# Reading the interface between a 73-residue minibinder and an anti-sigma factor antagonist

## The target and its site

What is the target? It is an anti-sigma factor antagonist from Deferribacterales, and the sequence shown may be one domain of it.

Target sequence: MAFNSENTEFGGKLFETLYPINELDSYNGEELKKYTVEVVSGIDAVIINFTKVSYLNSSGLRELIQILKLMKENNKSFFLTSVNKEIMKIFVSTNLNRLFSIHESNEDAMKSFA

What is the starting binder? It is a minibinder of 73 residues.

Starting design: HASEEEREEYLRILEEILEILEKILEKVKSPLLKDFYEMIYDYVDDAEGEEPNVPFFKELKGVVLQAYEENYQ

Here is the predicted structure of the unmutated complex.
């Protein structure tokens, strides 16, 4: 499944924002991870914007954890934004909302970083 | 390359996460938490082929332990 991406400069930092669509599972998550590997050296942070994401399963969650691990290993920041209520229940029930940096919007995430 | 000591600590941390999740699953029926448990179990199964990441999984353990203490104890 294809996703849109954009590069944004905010506060002197470069952000790559990824917009997955519909379901975030092992396949879509692997695509996001591969893209992140390709861009990580050229940016300061990655944002995954959940505006168009309606569903997250455990396989998608595993991929998000792998992306977080990758970003931490490269000393880069990683944010999730615009997570809907049903998906937020997943993060809260696992307490992973404390492991991931989750913000209401891309702007909020970028302001927290700067 | 990871030392044997580092790999042993990695495995110990993963197993501790599983123990905490088991305690939570004794108190609640949650397909999501069961899937999360099985995800961590897969890391244990893959430990020989994966580079240990002790700092990351220590942080994850802290998050899971806090969930247990605050919400399920």
């Amino acid at each position: 499944m294809a996703f849109n991406s954009e590069n944004t400069e905010f506060g002197g930092k470069l952000f790559e924002t990824l917009y997955p669509i519909n379901e975030l599972d092992s396949y879509n998550g692997e695509e996001l991870k591969k893209y992140t590997v390709e861009v990580v050296s050229g940016i300061d942070a990655v944002i995954i914007n959940f505006t168009k994401v309606s569903y997250l399963n455990s396989s998608g969650l595993r991929e998000l954890i792998q992306i977080l691990k990758l970003m931490k290993e490269n000393n880069k920041s990683f944010f999730l934004t615009s997570v809907n209520k049903e998906i937020m229940k997943i993060f809260v029930s696992t307490n992973l909302n404390r492991l991931f940096s989750i913000h209401e919007s891309n702007e909020d995430a970028m302001k927290s970083f700067a | 390359h990871a030392s044997e000591e580092e790999r042993e600590e990695y495995l110990r941390i993963l197993e501790e996460i599983l123990e905490i999740l088991e305690k939570i699953l004794e108190k609640v029926k949650s397909p999501l938490l069961k899937d999360f448990y099985e995800m961590i179990y897969d890391y244990v199964d893959d430990a020989e082929g994966e580079e240990p990441n002790v700092p990351f999984f220590k942080e994850l353990k802290g998050v899971v332990l806090q969930a247990y203490e605050e919400n399920y104890q």

Where does the binder sit? It covers a patch of target helices and loops. Leu61, Ile65, Leu68, Ile90, Leu96 and Leu99 give the patch its greasy character, Arg62, Lys69, Lys72 and Arg98 ring it with positive charge, and Glu73 adds a lone negative one. The binder meets it with helix 2, helix 3 and the loop between them.

How are changes judged? Structures and shifts in binding alike are computed by a model, and none is measured at the bench. Each trial alters the parent, meaning the best design so far.

## Helix 2, the loop and helix 3

Does the Phe36Leu and Glu59Asp variant retain less affinity for the target than the parent? Yes, it is predicted to retain less, a plain loss, so the parent stays. In the parent, helix 2's Phe36 packs against target Thr94 and Leu96, while helix 3's Glu59 forms a salt bridge with target Lys72 and rests on Leu99. Leu36 only grazes Ile65, and Asp59 makes slight contact with Lys72 and Leu99. Both new side chains are smaller, which probably costs reach, but the trial cannot separate them.

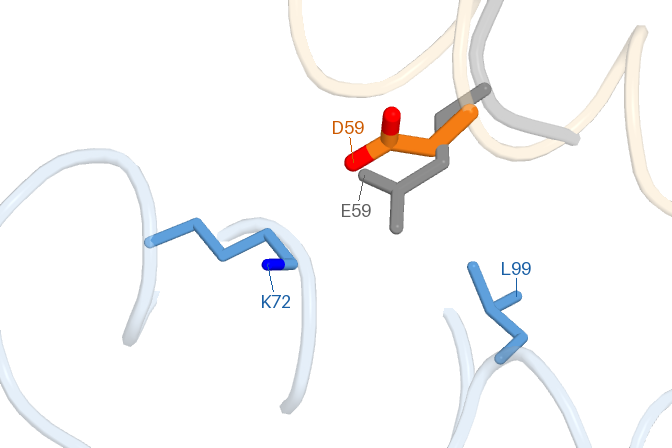
Close-up of Glu59Asp, with the old side chain in gray, the new one in orange and target residues Lys72 and Leu99 in blue. Only one of the repeated predictions is pictured each time, with dashes for its possible hydrogen bonds; only those that persist from model to model count as bonds in the text.

Could I trouble you to assess whether Tyr43Phe turns this binder into a better or a worse binder? A better binder, by a large predicted margin, and it becomes the parent. Tyr43, on helix 2, lightly touches target Arg62, Ile65 and Gln66; Phe43 packs firmly on all three. Binder Met39 also gains Ser58 and Glu50 a hydrogen bond to Gln66, although Asp35 loses its packing on Ser58 and Asp42 its salt bridge with Arg62. Probably a ring without a polar hydroxyl suits the ground around Ile65 better.

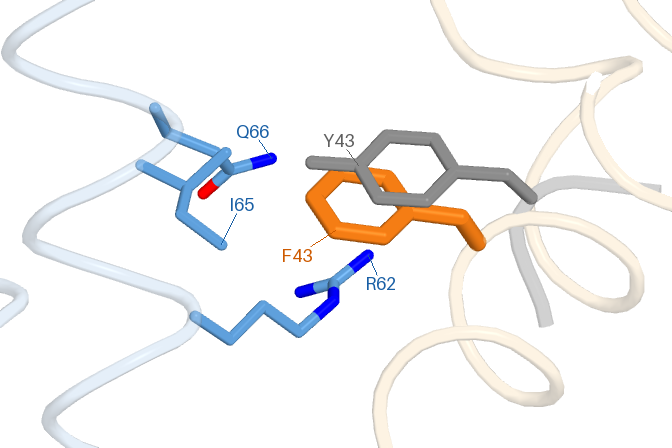
Close-up of Tyr43Phe beside target residues Arg62, Ile65 and Gln66.

Classify the effect of Asn53Asp with Tyr72Asp on binding to the target as increased, decreased, or unchanged. Decreased, and sharply, in the model's prediction; the parent stays. Asn53, in the loop, packs on target Lys69 and hydrogen-bonds to Glu73. Asp53 gains a salt bridge with Lys69 but brings its negative charge close to Glu73. Near the end of helix 3, Tyr72's side chain hydrogen-bonds to the backbone of target Ser93, and Asp72 finds no lasting partner. Binder Val63 also loses Arg98. Repulsion from Glu73 may contribute, but the two substitutions arrive together.

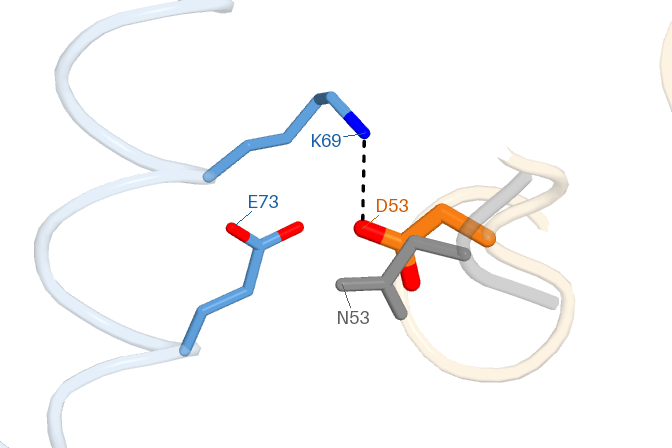
Close-up of Asn53Asp beside target residues Lys69 and Glu73.

## Around Phe56 on helix 3

Would swapping the parent for the Phe56Met and Glu59Asp variant improve our hit against the target? No, it is a predicted setback, and a large one, so the parent stays. Phe56 packs across target Ile65, Leu68, Lys69 and Lys72, while Glu59 holds its salt bridge with Lys72 and its contact with Leu99. The model cannot place either new side chain reliably, so there are no new contacts to compare. Losing the aromatic ring may matter, though Glu59Asp shares the trial.

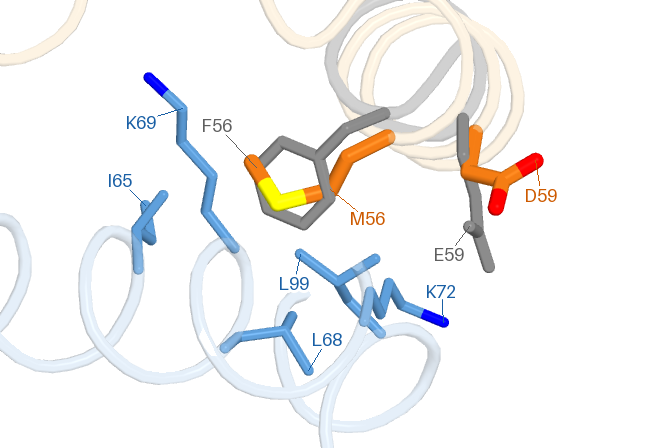
Close-up of Phe56Met and Glu59Asp beside target residues Ile65, Leu68, Lys69, Lys72 and Leu99.

For my report I need a short answer, if you would be so kind: what is the expected effect of Asp42Glu with Phe56Tyr on binding? It is expected to diminish binding strongly, and the parent stays. Helix 2's Asp42 now only brushes target Arg62, whereas Phe56 packs on Ile65, Leu68, Lys69 and Lys72. Neither replacement settles into a trustworthy position in the model. Tyrosine's added hydroxyl could sit poorly among greasy neighbors, but the trial does not show which substitution does the harm.

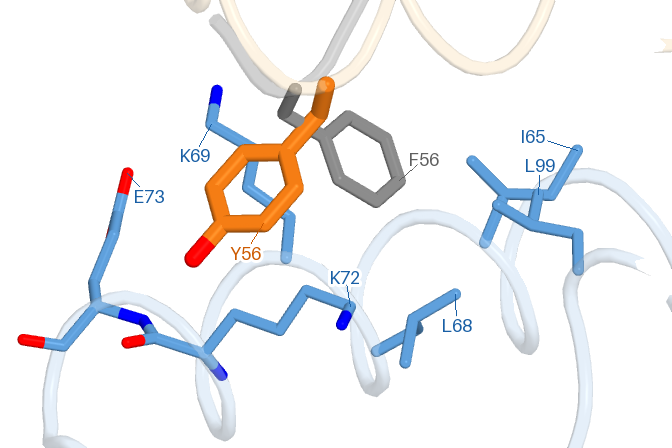
Close-up of Phe56Tyr beside target residues Ile65, Leu68, Lys69, Lys72, Glu73 and Leu99.

Does the Phe56His variant retain less affinity for the target than the parent? Yes, it is predicted to retain less, a plain loss, and the parent stays. This substitution stands alone. Of Phe56's four target partners, His56 keeps only Lys69, giving up Ile65, Leu68 and Lys72. Helix 2 shifts too: binder Leu33 trades Thr94 for Ser93, and Phe36 trades Thr94 and Leu96 for Asn57 and Ser58. Histidine is aromatic but more polar, which likely suits Ile65 and Leu68 less well.

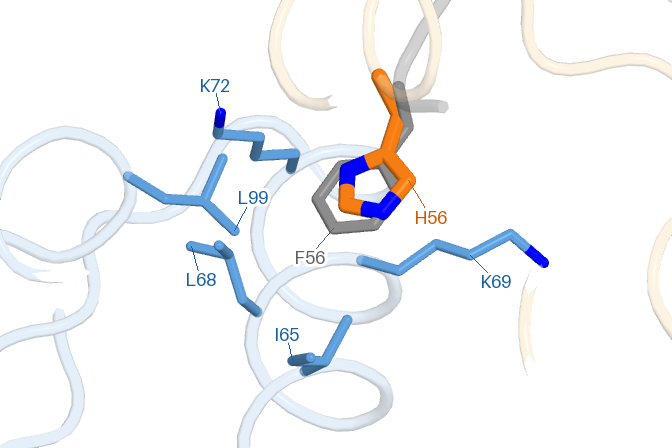
Close-up of Phe56His beside target residues Ile65, Leu68, Lys69, Lys72 and Leu99.

## The helix 2 face

Could I trouble you to assess whether Phe43Ala turns this binder into a better or a worse binder? A worse binder, by a large predicted margin, so the parent stays. Phe43 packs on target Arg62, Ile65 and Gln66. The model gives Ala43 no dependable placement, so its contacts cannot be read. The likely reason is size: alanine is too small to fill the space the ring occupies.

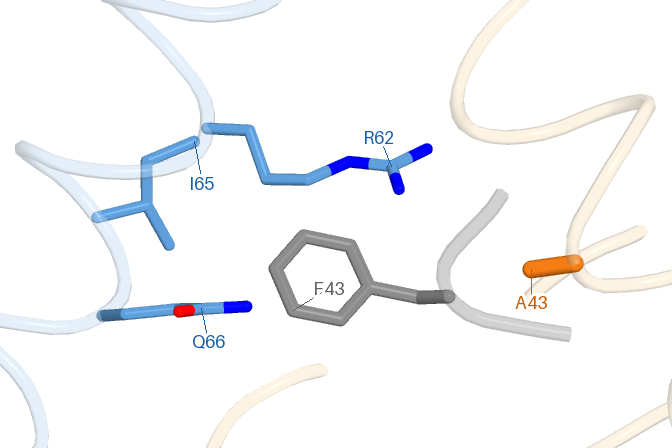
Close-up of Phe43Ala beside target residues Arg62, Ile65 and Gln66.

Classify the effect of Phe36Trp on binding to the target as increased, decreased, or unchanged. Increased, plainly, by prediction, and the variant becomes the parent. Phe36 packs on target Leu61, Thr94 and Leu96; Trp36 keeps these and adds Leu56, Ser58 and Ile90. Binder Tyr37 gains Thr94 and Ile40 gains Leu96, while Leu33 moves from Thr94 to Ser93. Glu50 loses its salt bridge with Arg62 and its hydrogen bond to Gln66. The larger aromatic surface probably outweighs those polar losses.

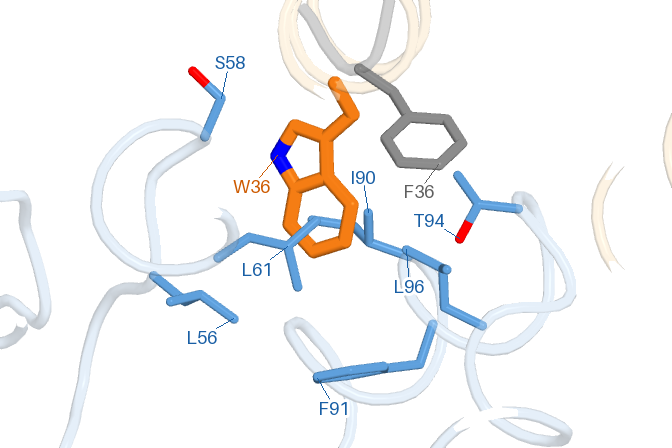
Close-up of Phe36Trp beside target residues Leu56, Ser58, Leu61, Ile90, Phe91, Thr94 and Leu96.

Would swapping the parent for the Met39Tyr and Gln66His variant improve our hit against the target? No, the model predicts a severe setback, and the parent stays. Helix 2's Met39 packs on target Ser58, Leu61, Arg62 and Ile65. Tyr39 holds Ser58 and Arg62 and adds Ser59, but leaves Leu61 and Ile65. On helix 3, His66 still packs on Asn95 and Arg98 but lacks Gln66's hydrogen bonds to them. Phe43 loses Arg62 as well. Less greasy contact at position 39 may contribute, though the trial cannot apportion blame.

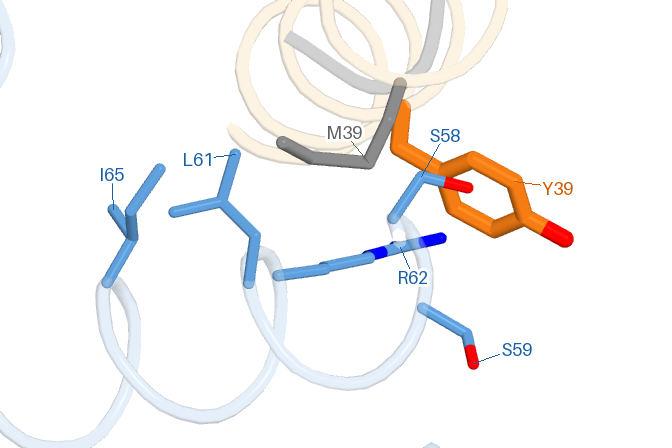
Close-up of Met39Tyr beside target residues Ser58, Ser59, Leu61, Arg62 and Ile65.

## Helix 3's polar edge and its helix 2 neighbors

For my report I need a short answer, if you would be so kind: what is the expected effect of Ala67Asn on binding? It is expected to have no real effect, so the parent stays. Ala67, on helix 3, lightly touches target Thr94 and Asn95. Asn67's side chain hydrogen-bonds to the backbone of Thr94 and packs on Asn95, while binder Trp36 loses Leu96. That loss may offset the gain, but the contacts do not settle it.

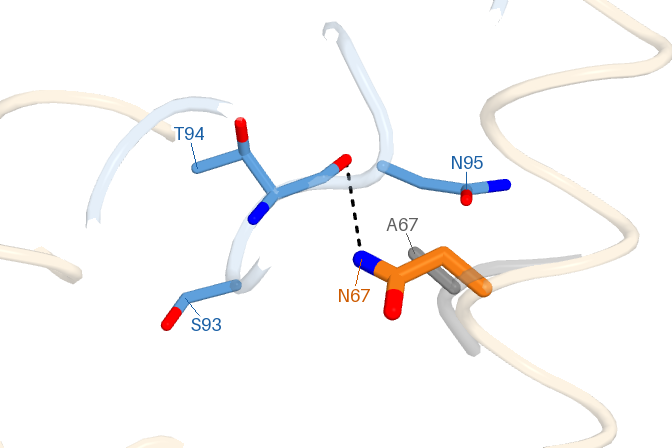
Close-up of Ala67Asn beside target residues Ser93, Thr94 and Asn95.

Does the Asp35Gln and Met39Leu variant retain less affinity for the target than the parent? Yes, it is predicted to retain far less, and the parent stays. Both positions lie on helix 2. Asp35 hydrogen-bonds to target Ser58, which Gln35 merely skims. Leu39 keeps Met39's contacts with Ser58, Leu61 and Arg62 but loses Ile65. These changes look modest beside so large a drop, and the contacts do not fully explain it or divide it between the two.

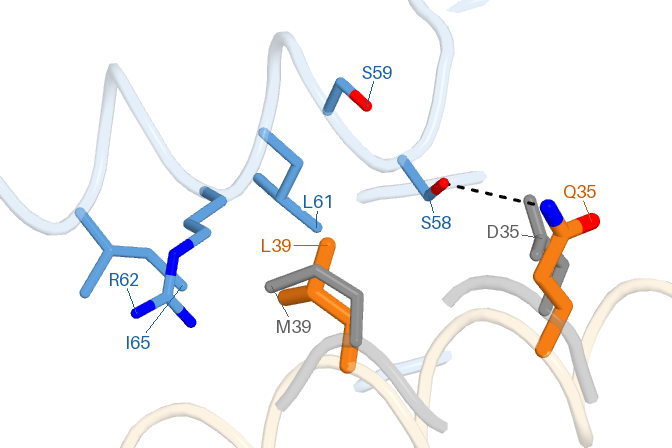
Close-up of Met39Leu and Asp35Gln beside target residues Ser58, Ser59, Leu61, Arg62 and Ile65.

Could I trouble you to assess whether Phe56Glu turns this binder into a better or a worse binder? A worse binder, by a large predicted margin; the parent stays. Phe56 packs on target Ile65, Leu68, Lys69 and Lys72, and the model finds no reliable position for Glu56. Although two lysines are near, a charged side chain is probably a poor replacement for a ring against Ile65 and Leu68.

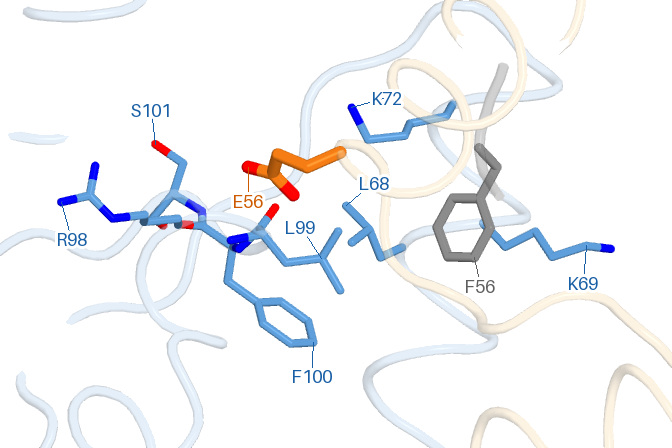
Close-up of Phe56Glu, the variant laid onto the earlier design's pose, beside target residues Leu68, Lys69, Lys72, Arg98, Leu99, Phe100 and Ser101.

Classify the effect of Glu59His on binding to the target as increased, decreased, or unchanged. Unchanged, or nearly so, by prediction, and the parent stays. Glu59, on helix 3, has a salt bridge with target Lys72 and packs on Leu99. His59 gives up the salt bridge, keeps Leu99, and its side chain hydrogen-bonds to the backbone of Arg98. Binder Leu60 also gains Leu99. The new contacts plausibly compensate for the lost charge pair.

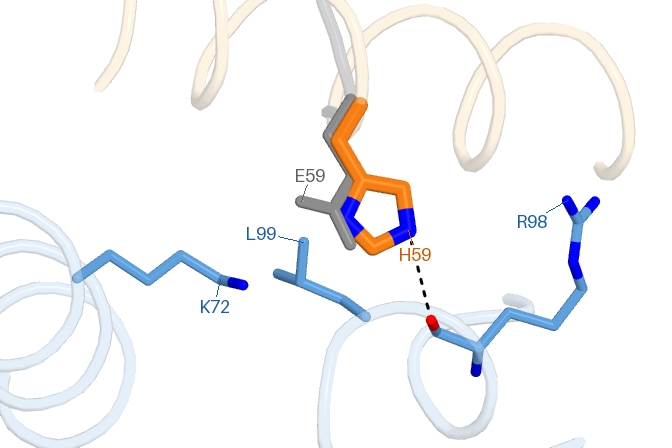
Close-up of Glu59His beside target residues Lys72, Arg98 and Leu99.

Would swapping the parent for the Gln66Asn variant improve our hit against the target? No, it is a lateral change in the model's prediction, so the parent stays. Helix 3's Gln66 hydrogen-bonds to target Asn95 and Arg98 and packs on both. Asn66 keeps both hydrogen bonds but loses the packing. Since the two share the same amide group, the preserved polar contacts probably explain the similar result.

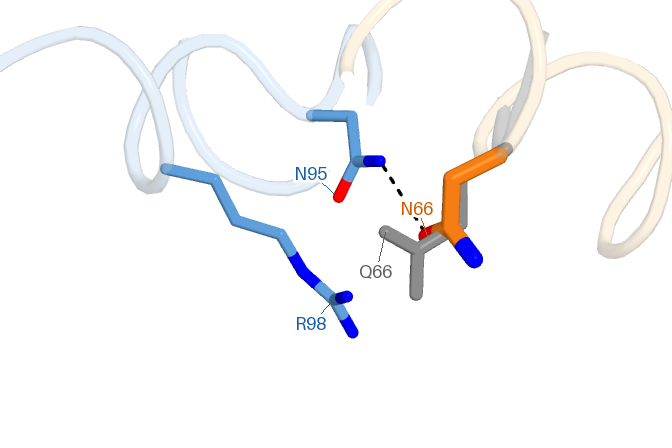
Close-up of Gln66Asn beside target residues Asn95 and Arg98.

## Helix 2 and helix 3 together

For my report I need a short answer, if you would be so kind: what is the expected effect of Trp36Phe with Tyr37Phe on binding? It is expected to enhance binding, plainly, and the variant becomes the parent. Phe36, the starting residue restored, packs on target Asn57, Ser58, Leu61 and Ile90, giving up Leu56, Thr94 and Leu96. Phe37 keeps Tyr37's contact with Thr94, and binder Leu32 loses Ile90. The contacts do not explain the gain. Because tryptophan beat phenylalanine at position 36 while Tyr37 was present, Tyr37Phe may well matter, but it is never tested alone.

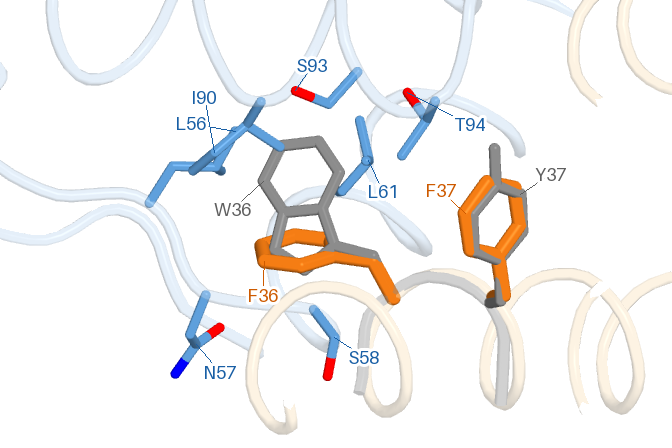
Close-up of Trp36Phe and Tyr37Phe beside target residues Leu56, Asn57, Ser58, Leu61, Ile90, Ser93 and Thr94.

Does the Met39Trp variant retain less affinity for the target than the parent? Yes, far less, according to the prediction, and the parent stays. Trp39 keeps target Arg62 and Ile65 but loses Met39's contacts with Ser58 and Leu61. Around it, Asp35 loses its hydrogen bond to Ser58, Phe36 swaps Asn57 and Ser58 for Thr94 and Leu96, and Phe43 gains Lys69. Tryptophan is probably too bulky here and disturbs its neighbors.

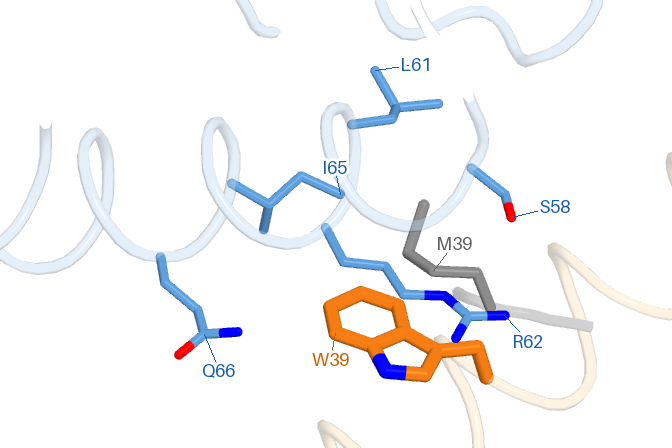
Close-up of Met39Trp beside target residues Ser58, Leu61, Arg62, Ile65 and Gln66.

Could I trouble you to assess whether Phe36Tyr with Gln66Arg turns this binder into a better or a worse binder? Neither; it is predicted to stay comparable, and the parent stays. Tyr36 keeps all of Phe36's target contacts, and its side chain adds a hydrogen bond to the backbone of Leu56. Arg66 still packs on target Arg98 but sets like charge near it and loses Gln66's hydrogen bonds to Asn95 and Arg98. A gain and a loss may cancel, though the pair hides each one's share.

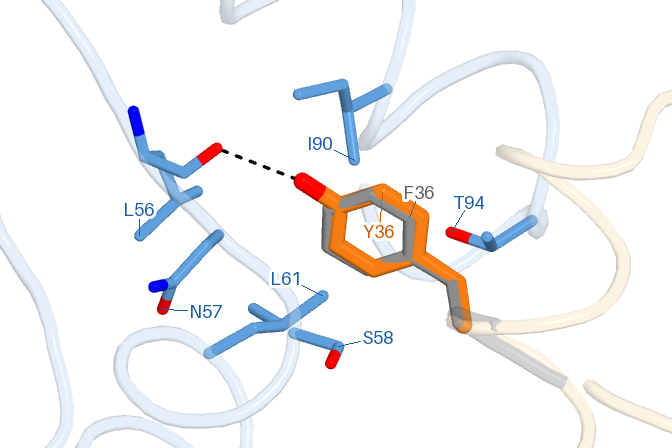
Close-up of Phe36Tyr beside target residues Leu56, Asn57, Ser58, Leu61, Ile90 and Thr94.

Classify the effect of Glu59Asn on binding to the target as increased, decreased, or unchanged. Unchanged, or close to it, by prediction; the parent stays. Asn59 loses the salt bridge with target Lys72 and only lightly meets Leu99, while binder Leu60 gains packing on Leu99. As with Glu59His, losing the charge pair costs little, which suggests that it contributes little here.

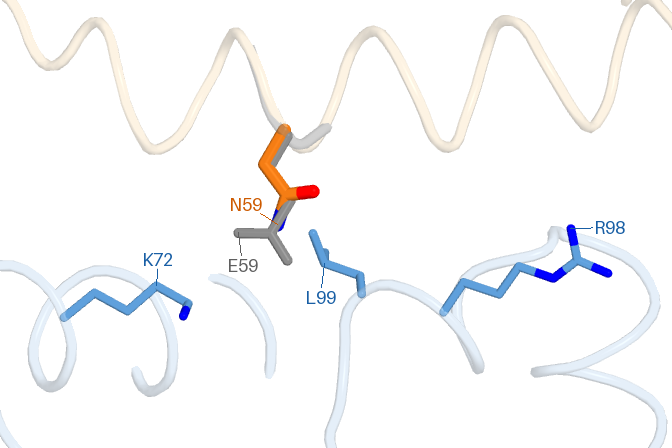
Close-up of Glu59Asn beside target residues Lys72, Arg98 and Leu99.

## The best design

Which design stands best overall? It is the variant that pairs Phe36 with Phe37. It differs from the start by Tyr37Phe and Tyr43Phe, and is predicted to bind far better.

Final design: HASEEEREEYLRILEEILEILEKILEKVKSPLLKDFFEMIYDFVDDAEGEEPNVPFFKELKGVVLQAYEENYQ

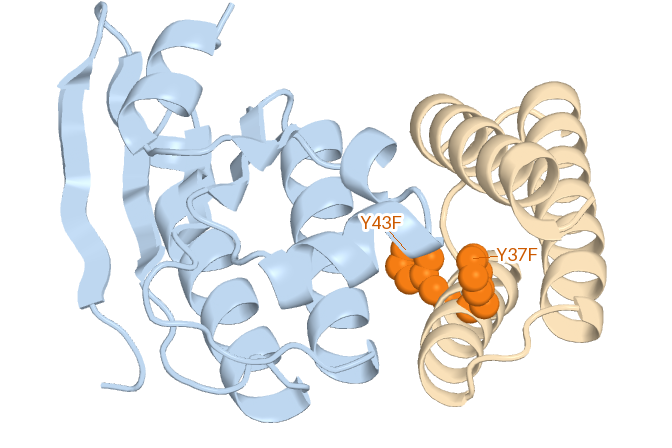
The whole final complex, with the target in pale blue, the binder in pale orange and the side chains that differ from the start as orange spheres.

## What this target wants from a binder

Which positions carry the interface? The predictions favor greasy side chains at binder positions 36, 39, 43 and 56. Position 56 wants phenylalanine against target Ile65 and Leu68: histidine and glutamate each lose alone, and methionine and tyrosine lose in pairs. Position 43 also wants phenylalanine, ahead of tyrosine and far ahead of alanine. Position 39 favors methionine; tryptophan fails alone, while leucine and tyrosine fail in company.

Where is there more freedom? Position 36 accepts a large aromatic, with the preference between phenylalanine and tryptophan perhaps depending on position 37. At position 59, histidine and asparagine match glutamate. Position 66 takes glutamine or asparagine, and position 67 alanine or asparagine.

What is best avoided? The predictions speak against polar or undersized replacements for Phe56 and Phe43, and against extra bulk at Met39. More tentatively, because the evidence comes from pairs, they favor keeping Asp35 near target Ser58, Asn53 rather than a negative charge near Glu73, and Tyr72 near Ser93.